Scientist: The target is a RING-type E3 ubiquitin transferase from Brassicaceae: MSIRTSDIVEVMITTVANLPRNLESTNTVKIYLHDVFREVVEDVRETVIHLRSSHIHLKPRGGFTSPHLYELLRYRSVPESRHLGQTIAHKINQRLANDNSLREPVFVTVNVNFIKEERWISLSPSTLHVSPPSKGASREVLQRLVKEQRVEPKDLDGKSETQCSICIVAFCKSRECIIELPECKHLFHEDCLFEWLARQNSCPLCRSVPNPF

The starting minibinder is: DDGFVLEFTLRFRFDGDDVILTFDFPDDDRPTVDSFLERDGDDVIIQLYIRDSDGVLQIFLLRVREQ

The two are predicted to dock like this:
Amino acid sequence: MSIRTSDIVEVMITTVANLPRNLESTNTVKIYLHDVFREVVEDVRETVIHLRSSHIHLKPRGGFTSPHLYELLRYRSVPESRHLGQTIAHKINQRLANDNSLREPVFVTVNVNFIKEERWISLSPSTLHVSPPSKGASREVLQRLVKEQRVEPKDLDGKSETQCSICIVAFCKSRECIIELPECKHLFHEDCLFEWLARQNSCPLCRSVPNPF
Amino acid sequence: DDGFVLEFTLRFRFDGDDVILTFDFPDDDRPTVDSFLERDGDDVIIQLYIRDSDGVLQIFLLRVREQ
Repeated sequence: MSIRTSDIVEVMITTVANLPRNLESTNTVKIYLHDVFREVVEDVRETVIHLRSSHIHLKPRGGFTSPHLYELLRYRSVPESRHLGQTIAHKINQRLANDNSLREPVFVTVNVNFIKEERWISLSPSTLHVSPPSKGASREVLQRLVKEQRVEPKDLDGKSETQCSICIVAFCKSRECIIELPECKHLFHEDCLFEWLARQNSCPLCRSVPNPF
Repeated sequence: DDGFVLEFTLRFRFDGDDVILTFDFPDDDRPTVDSFLERDGDDVIIQLYIRDSDGVLQIFLLRVREQ
């Protein structure tokens, strides 16, 4: 049995619709965040998809620019926020440019799929069942880390770690948010840690699982 | 705002020109599912509207490749 794996981020806009023009209306983006674990068994022509989904609402009052969407996504602890901010801004602006009936404020629905795919290629007539590989941390775990585990720069003086072990940049030389994992107390930049946790649900340093909740 | 979490399993299989979708939801309180399929070259785009018993709607867009 041969297994190939891949990590893919897909972004698709479902709808763009005008909102009423009044003082209370502002651009609204509803984003569905899907964790998609896909197994493809080529010999059987079957795809099994395991989904775990949530959604968020953004109100981009500063318009649909890459930096503005990045900041809103980062505040909500969405993985790959810089890439998503750029991609979503581009796709919305393309839709607005291509449809003269659309005018801000608009309501936009976006689907983001964080895909981990395994392809099972049968090379042997007899195999033991292979357990699926570990998946990254859930959206819920990431949200709780932001809400409960951020460390303010002023509070670093009592901590043993002085740099992020992922990027090797000192915490004092960066303006990024810092996360302390709840079990092992190891510290990382938020963006660095979330990039790792999207692939592995474990501490980068000690491999303990960060979701005691 | 938002924290709604929906988990399920979808099996996707081609049967000639037909697409067979089978849903496995972990709870007894099964949602209503409407599905729409469009071909995009070698890919099939599956749009799912899943509404739970509380009326909360989730929309999924999935891209799968025909073998």

Colleague: All the structures and binding effects we discuss are computed, not measured.

Scientist: What does R11I do? Binder Arg11 forms a salt bridge with target Glu46 and rests against Val48.

Colleague: Predicted binding is unchanged. Isoleucine touches both target residues without the charge pair, so that salt bridge seems dispensable. The starting design remains the parent.

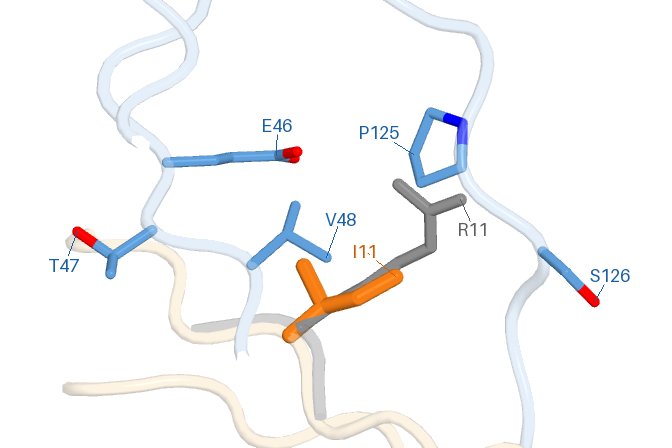
R11I is shown near target Glu46 and Val48, with the old side chain gray, the new one orange and target residues blue. Only one of the repeated predictions is pictured each time, with dashes for its possible hydrogen bonds; the text follows the consensus of the predictions, so the two can differ.

Scientist: And L10Q? Binder Leu10 pairs its backbone with target Ile49 and lies against that residue.

Colleague: This variant ranks lower, and no reliable binding position emerges. A polar amide probably suits the hydrophobic Ile49 poorly.

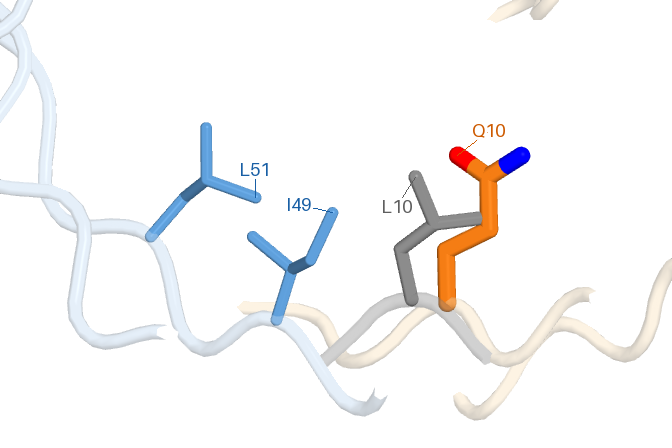
L10Q is overlaid on the parent's pose beside target Ile49 and Leu51.

Scientist: Binder Leu61 touches target Met12, and its backbone hydrogen-bonds to Asn113. What about L61F?

Colleague: It ranks level with the parent. Phenylalanine keeps those contacts and reaches target Thr14 and Asn111, while the binder shifts and its Leu62 meets target Leu51. The added contacts bring no evident benefit.

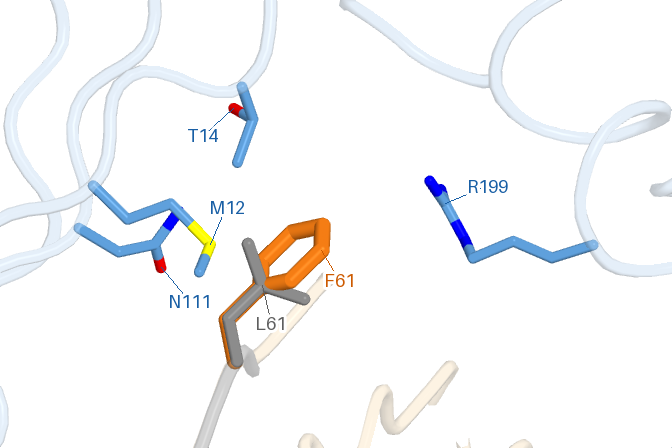
L61F appears with target Met12, Thr14 and Asn111.

Scientist: What happens with L6W, where the binder's leucine pairs backbones with target Ser53?

Colleague: It comes out far behind in the prediction, with the binder's placement uncertain. The bulky indole may not fit where the strands pair.

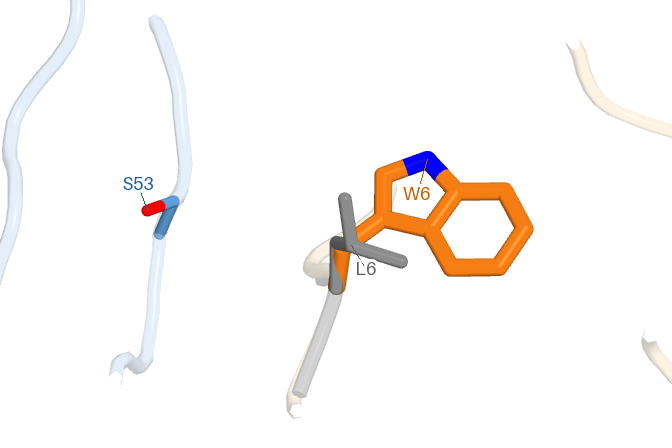
L6W is shown beside target Ser53.

Scientist: How about L10Y, again replacing the leucine against target Ile49?

Colleague: It is computed to be strongly unfavorable, and yields no dependable pose. Together with glutamine, tyrosine suggests that this site prefers a nonpolar side chain of moderate size.

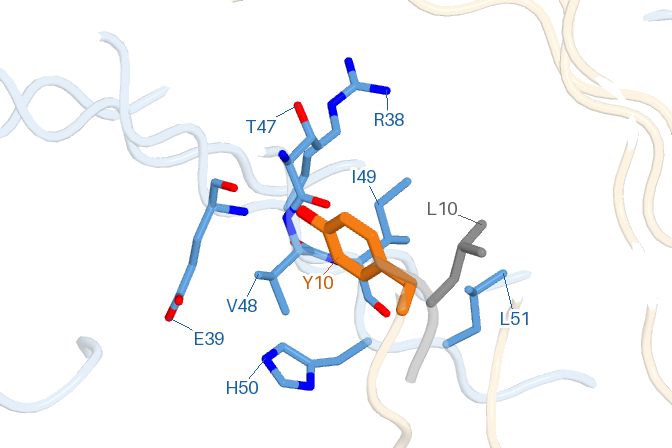
L10Y is overlaid on the parent's pose near target Arg38, Ile49 and Leu51.

Scientist: Binder Arg63 hydrogen-bonds through its backbone to target Arg38. Does R63V matter?

Colleague: The ranking hardly moves. Valine keeps that bond, which needs no particular side chain. Elsewhere, binder Asp2 loses a hydrogen bond to target His57.

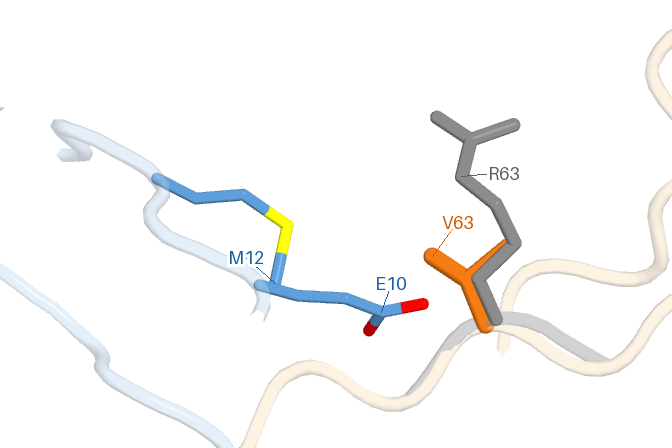
R63V is drawn with target Glu10 and Met12.

Scientist: And D1P, where the binder's terminal aspartate only grazes target His55?

Colleague: Predicted binding stays about the same. The proline backbone hydrogen-bonds to His55, while binder Asp2 loses a bond to target His57, possibly an even trade.

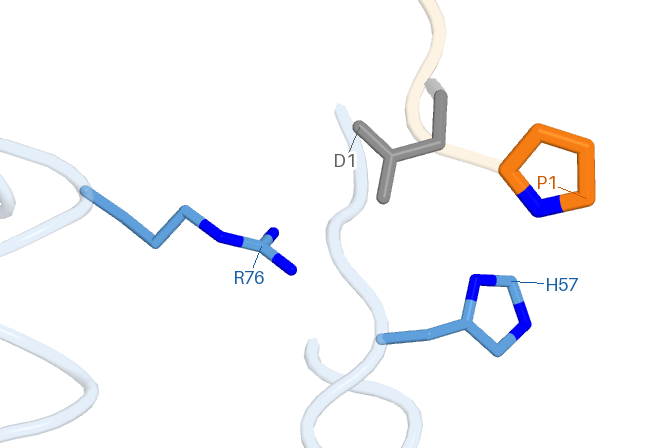
D1P appears with target His57 and Arg76.

Scientist: What about Q47T? Binder Gln47, in the fourth strand, has no consistent contact with the target.

Colleague: It is computed to be neutral. The pose shifts, but threonine finds no lasting contact either. The parent is still the starting design.

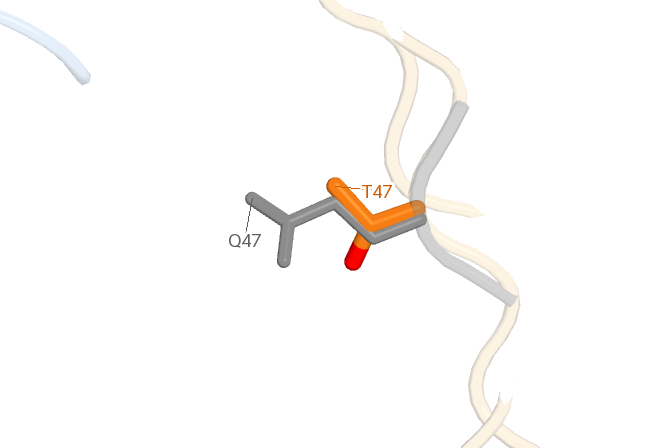
Q47T is shown with no target residue close enough to draw.

Scientist: Binder Phe12 leans on target Thr47 and pairs with its backbone. How does F12V fare?

Colleague: Predicted binding is improved, and this becomes the parent. Valine keeps only the backbone bond, but binder Phe14 now pairs with target Arg45. Binder Ile20 also meets target His129 and binder Asp34 forms a salt bridge with target Arg207, while binder Gln58 leaves target Tyr32. Removing the ring may let the strand pairing extend.

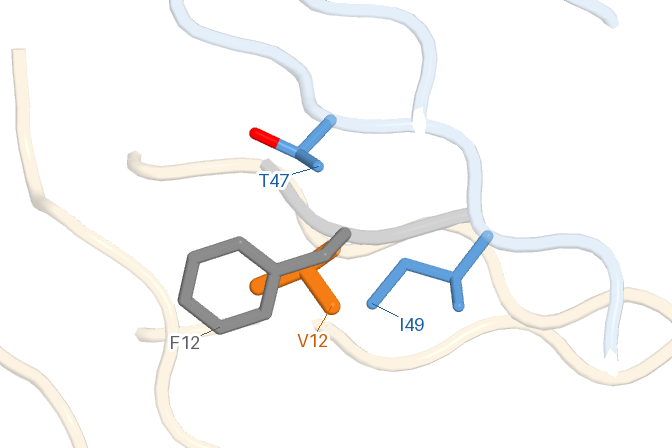
F12V is shown beside target Thr47 and Ile49.

Scientist: On that parent, what does F60V do? Binder Phe60 sits against target His34, Leu51 and Ser53.

Colleague: The modelled interface improves greatly, so the mutation is carried forward. Valine still touches His34 and Leu51. Binder Gln58 returns to target Tyr32, and binder Asp1 and Phe4 settle against target His55. Binder Gly3 loses its backbone bond to His55, and the contacts with target His129 and Arg207 disappear. Phenylalanine plausibly crowds the target's sheet, whereas the smaller, strand-favoring valine fits.

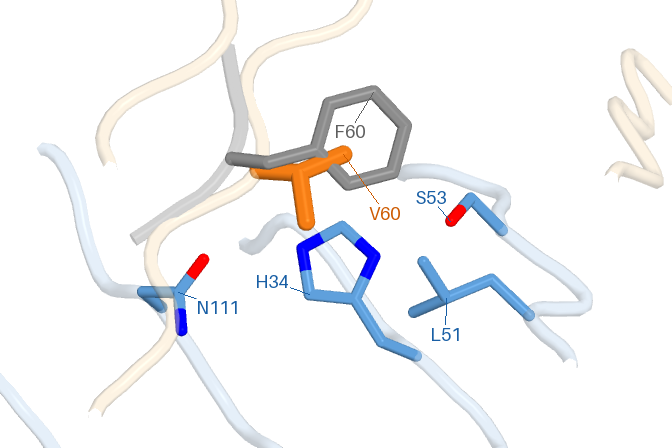
F60V appears among target His34, Leu51, Ser53 and Asn111.

Scientist: And L61W? Binder Leu61 now touches target Met12 and Asn111, with its backbone bonded to Asn111 and Asn113.

Colleague: It ties with the parent. Tryptophan preserves those contacts, so this site appears to have room for large rings. Binder Leu62 gains target Val36, while binder Asp1 and Gln67 lose target His55 and Arg119, respectively.

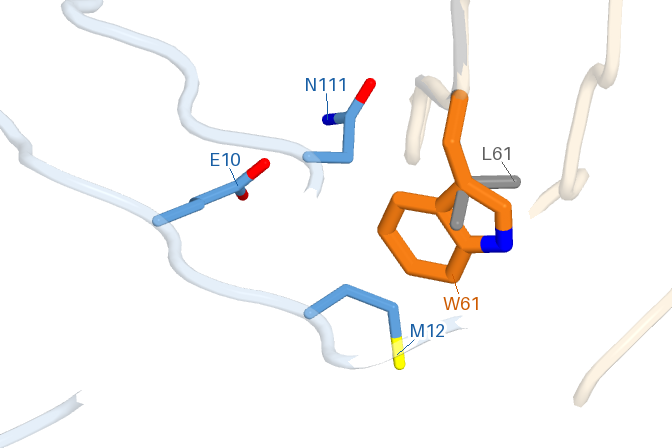
L61W is drawn with target Glu10, Met12 and Asn111.

Scientist: Binder Val56 just brushes target His55. What comes of V56P?

Colleague: There is no real change in predicted binding. Proline rests against His55, but binder Asp1 and Phe4 lose their packing there, as does binder Gln58 at target Ser53. The gain and losses may cancel.

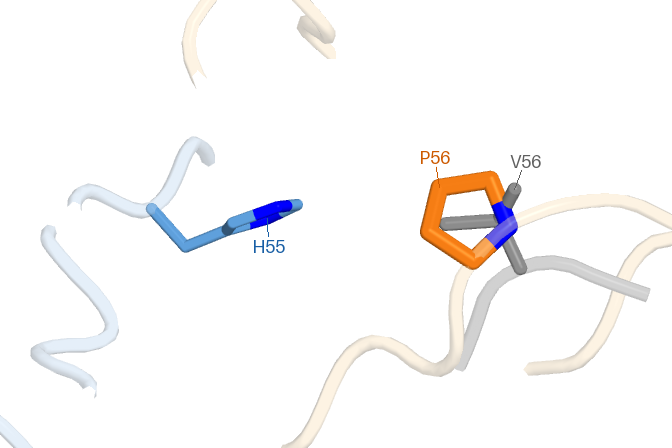
V56P is shown next to target His55.

Scientist: What about L6V, at the leucine paired with target Ser53?

Colleague: It ranks alongside the parent. Valine keeps the backbone bond and adds packing against Ser53, while binder Asp1 slips off target His55. Given the tryptophan result, the site seems to accept modest aliphatic groups but not great bulk.

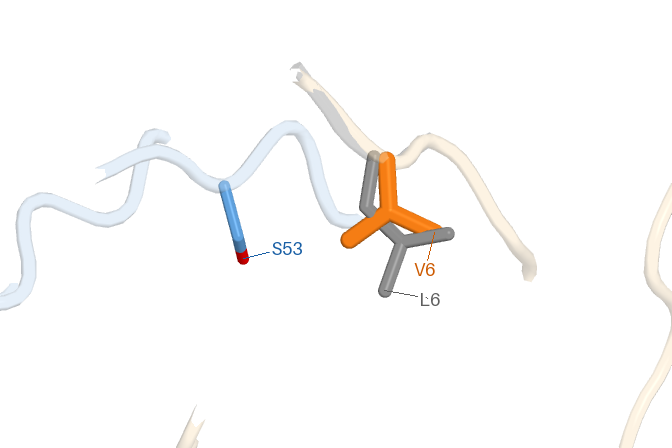
L6V appears beside target Ser53.

Scientist: And F4S? Binder Phe4, in a loop, lies against target His55.

Colleague: The mutation is neutral in the prediction. Serine only skims target Ser53, Ser54 and His55. Binder Asp1 loses His55, and binder Gln58 loses target Tyr32 and its bond to Ser54. The contacts don't explain why this costs so little.

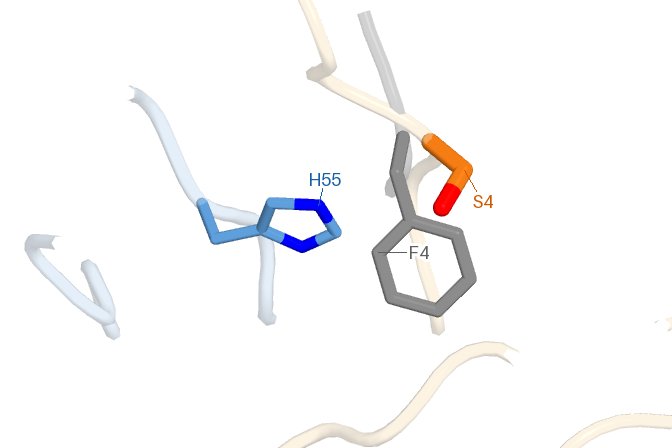
F4S is drawn with target His55.

Scientist: In the parent, binder Gln58 touches target Tyr32, Ser53 and Ser54, and hydrogen-bonds to His55 and the Ser54 backbone. What does Q58T do?

Colleague: It comes out ahead in the prediction and joins the parent. Threonine makes only light contact with target Tyr32, His34 and Ser53, but the backbone of binder Leu57 gains a hydrogen bond to Tyr32. A short, beta-branched residue may seat this strand better.

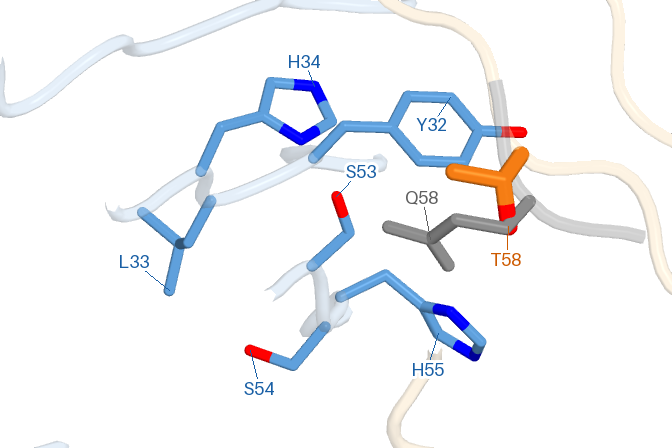
Q58T is shown among target Tyr32, His34, Ser53, Ser54 and His55.

Scientist: Binder Val12 pairs backbones with target Thr47. How does V12I compare?

Colleague: Predicted binding is unchanged, so valine stays. Isoleucine keeps the pairing, though binder Leu10 loses its packing against target Ile49. Either beta-branched side chain seems to serve.

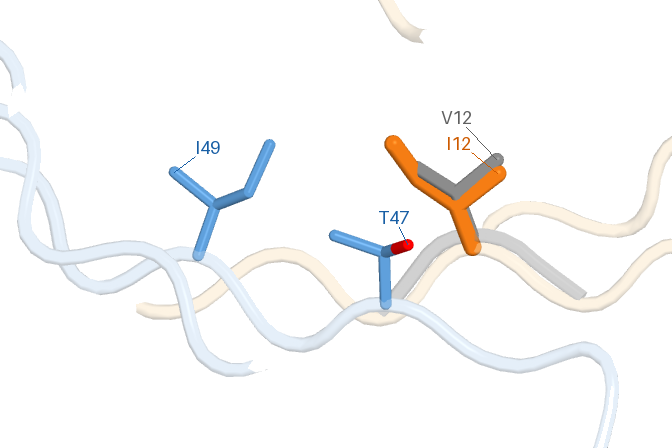
V12I appears beside target Thr47 and Ile49.

Scientist: Which design ranks highest overall?

Colleague: F12V+F60V+Q58T, which is far ahead of the start in the prediction and has a confidently modelled interface: DDGFVLEFTLRVRFDGDDVILTFDFPDDDRPTVDSFLERDGDDVIIQLYIRDSDGVLTIVLLRVREQ

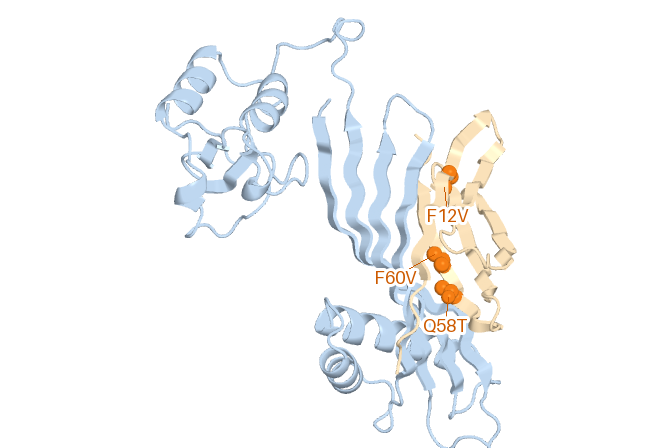
The final complex shows the target in pale blue and the binder in pale orange, with side chains that differ from the start as orange spheres.

Scientist: So what does this target want from a binder?

Colleague: The predictions favor a strand whose positions 6, 8, 10, 12 and 14 pair backbones with target Ser53, Leu51, Ile49, Thr47 and Arg45. They favor leucine or valine at 6, leucine at 10, and valine or isoleucine over phenylalanine at 12. Binder Glu7, Phe8 and Thr9 meet target Arg52, Leu51 and His50, respectively, though no variant tests them.

The binder's fifth strand adds contacts with target Tyr32, His34, Leu51 and Met12. There the predictions prefer compact, beta-branched residues: threonine at 58 and especially valine at 60. Position 61 accepts leucine or a large aromatic, and the arginines at 11 and 63 each appear replaceable. For predicted binding, the things to avoid are tryptophan at 6, glutamine or tyrosine at 10, and phenylalanine at 60.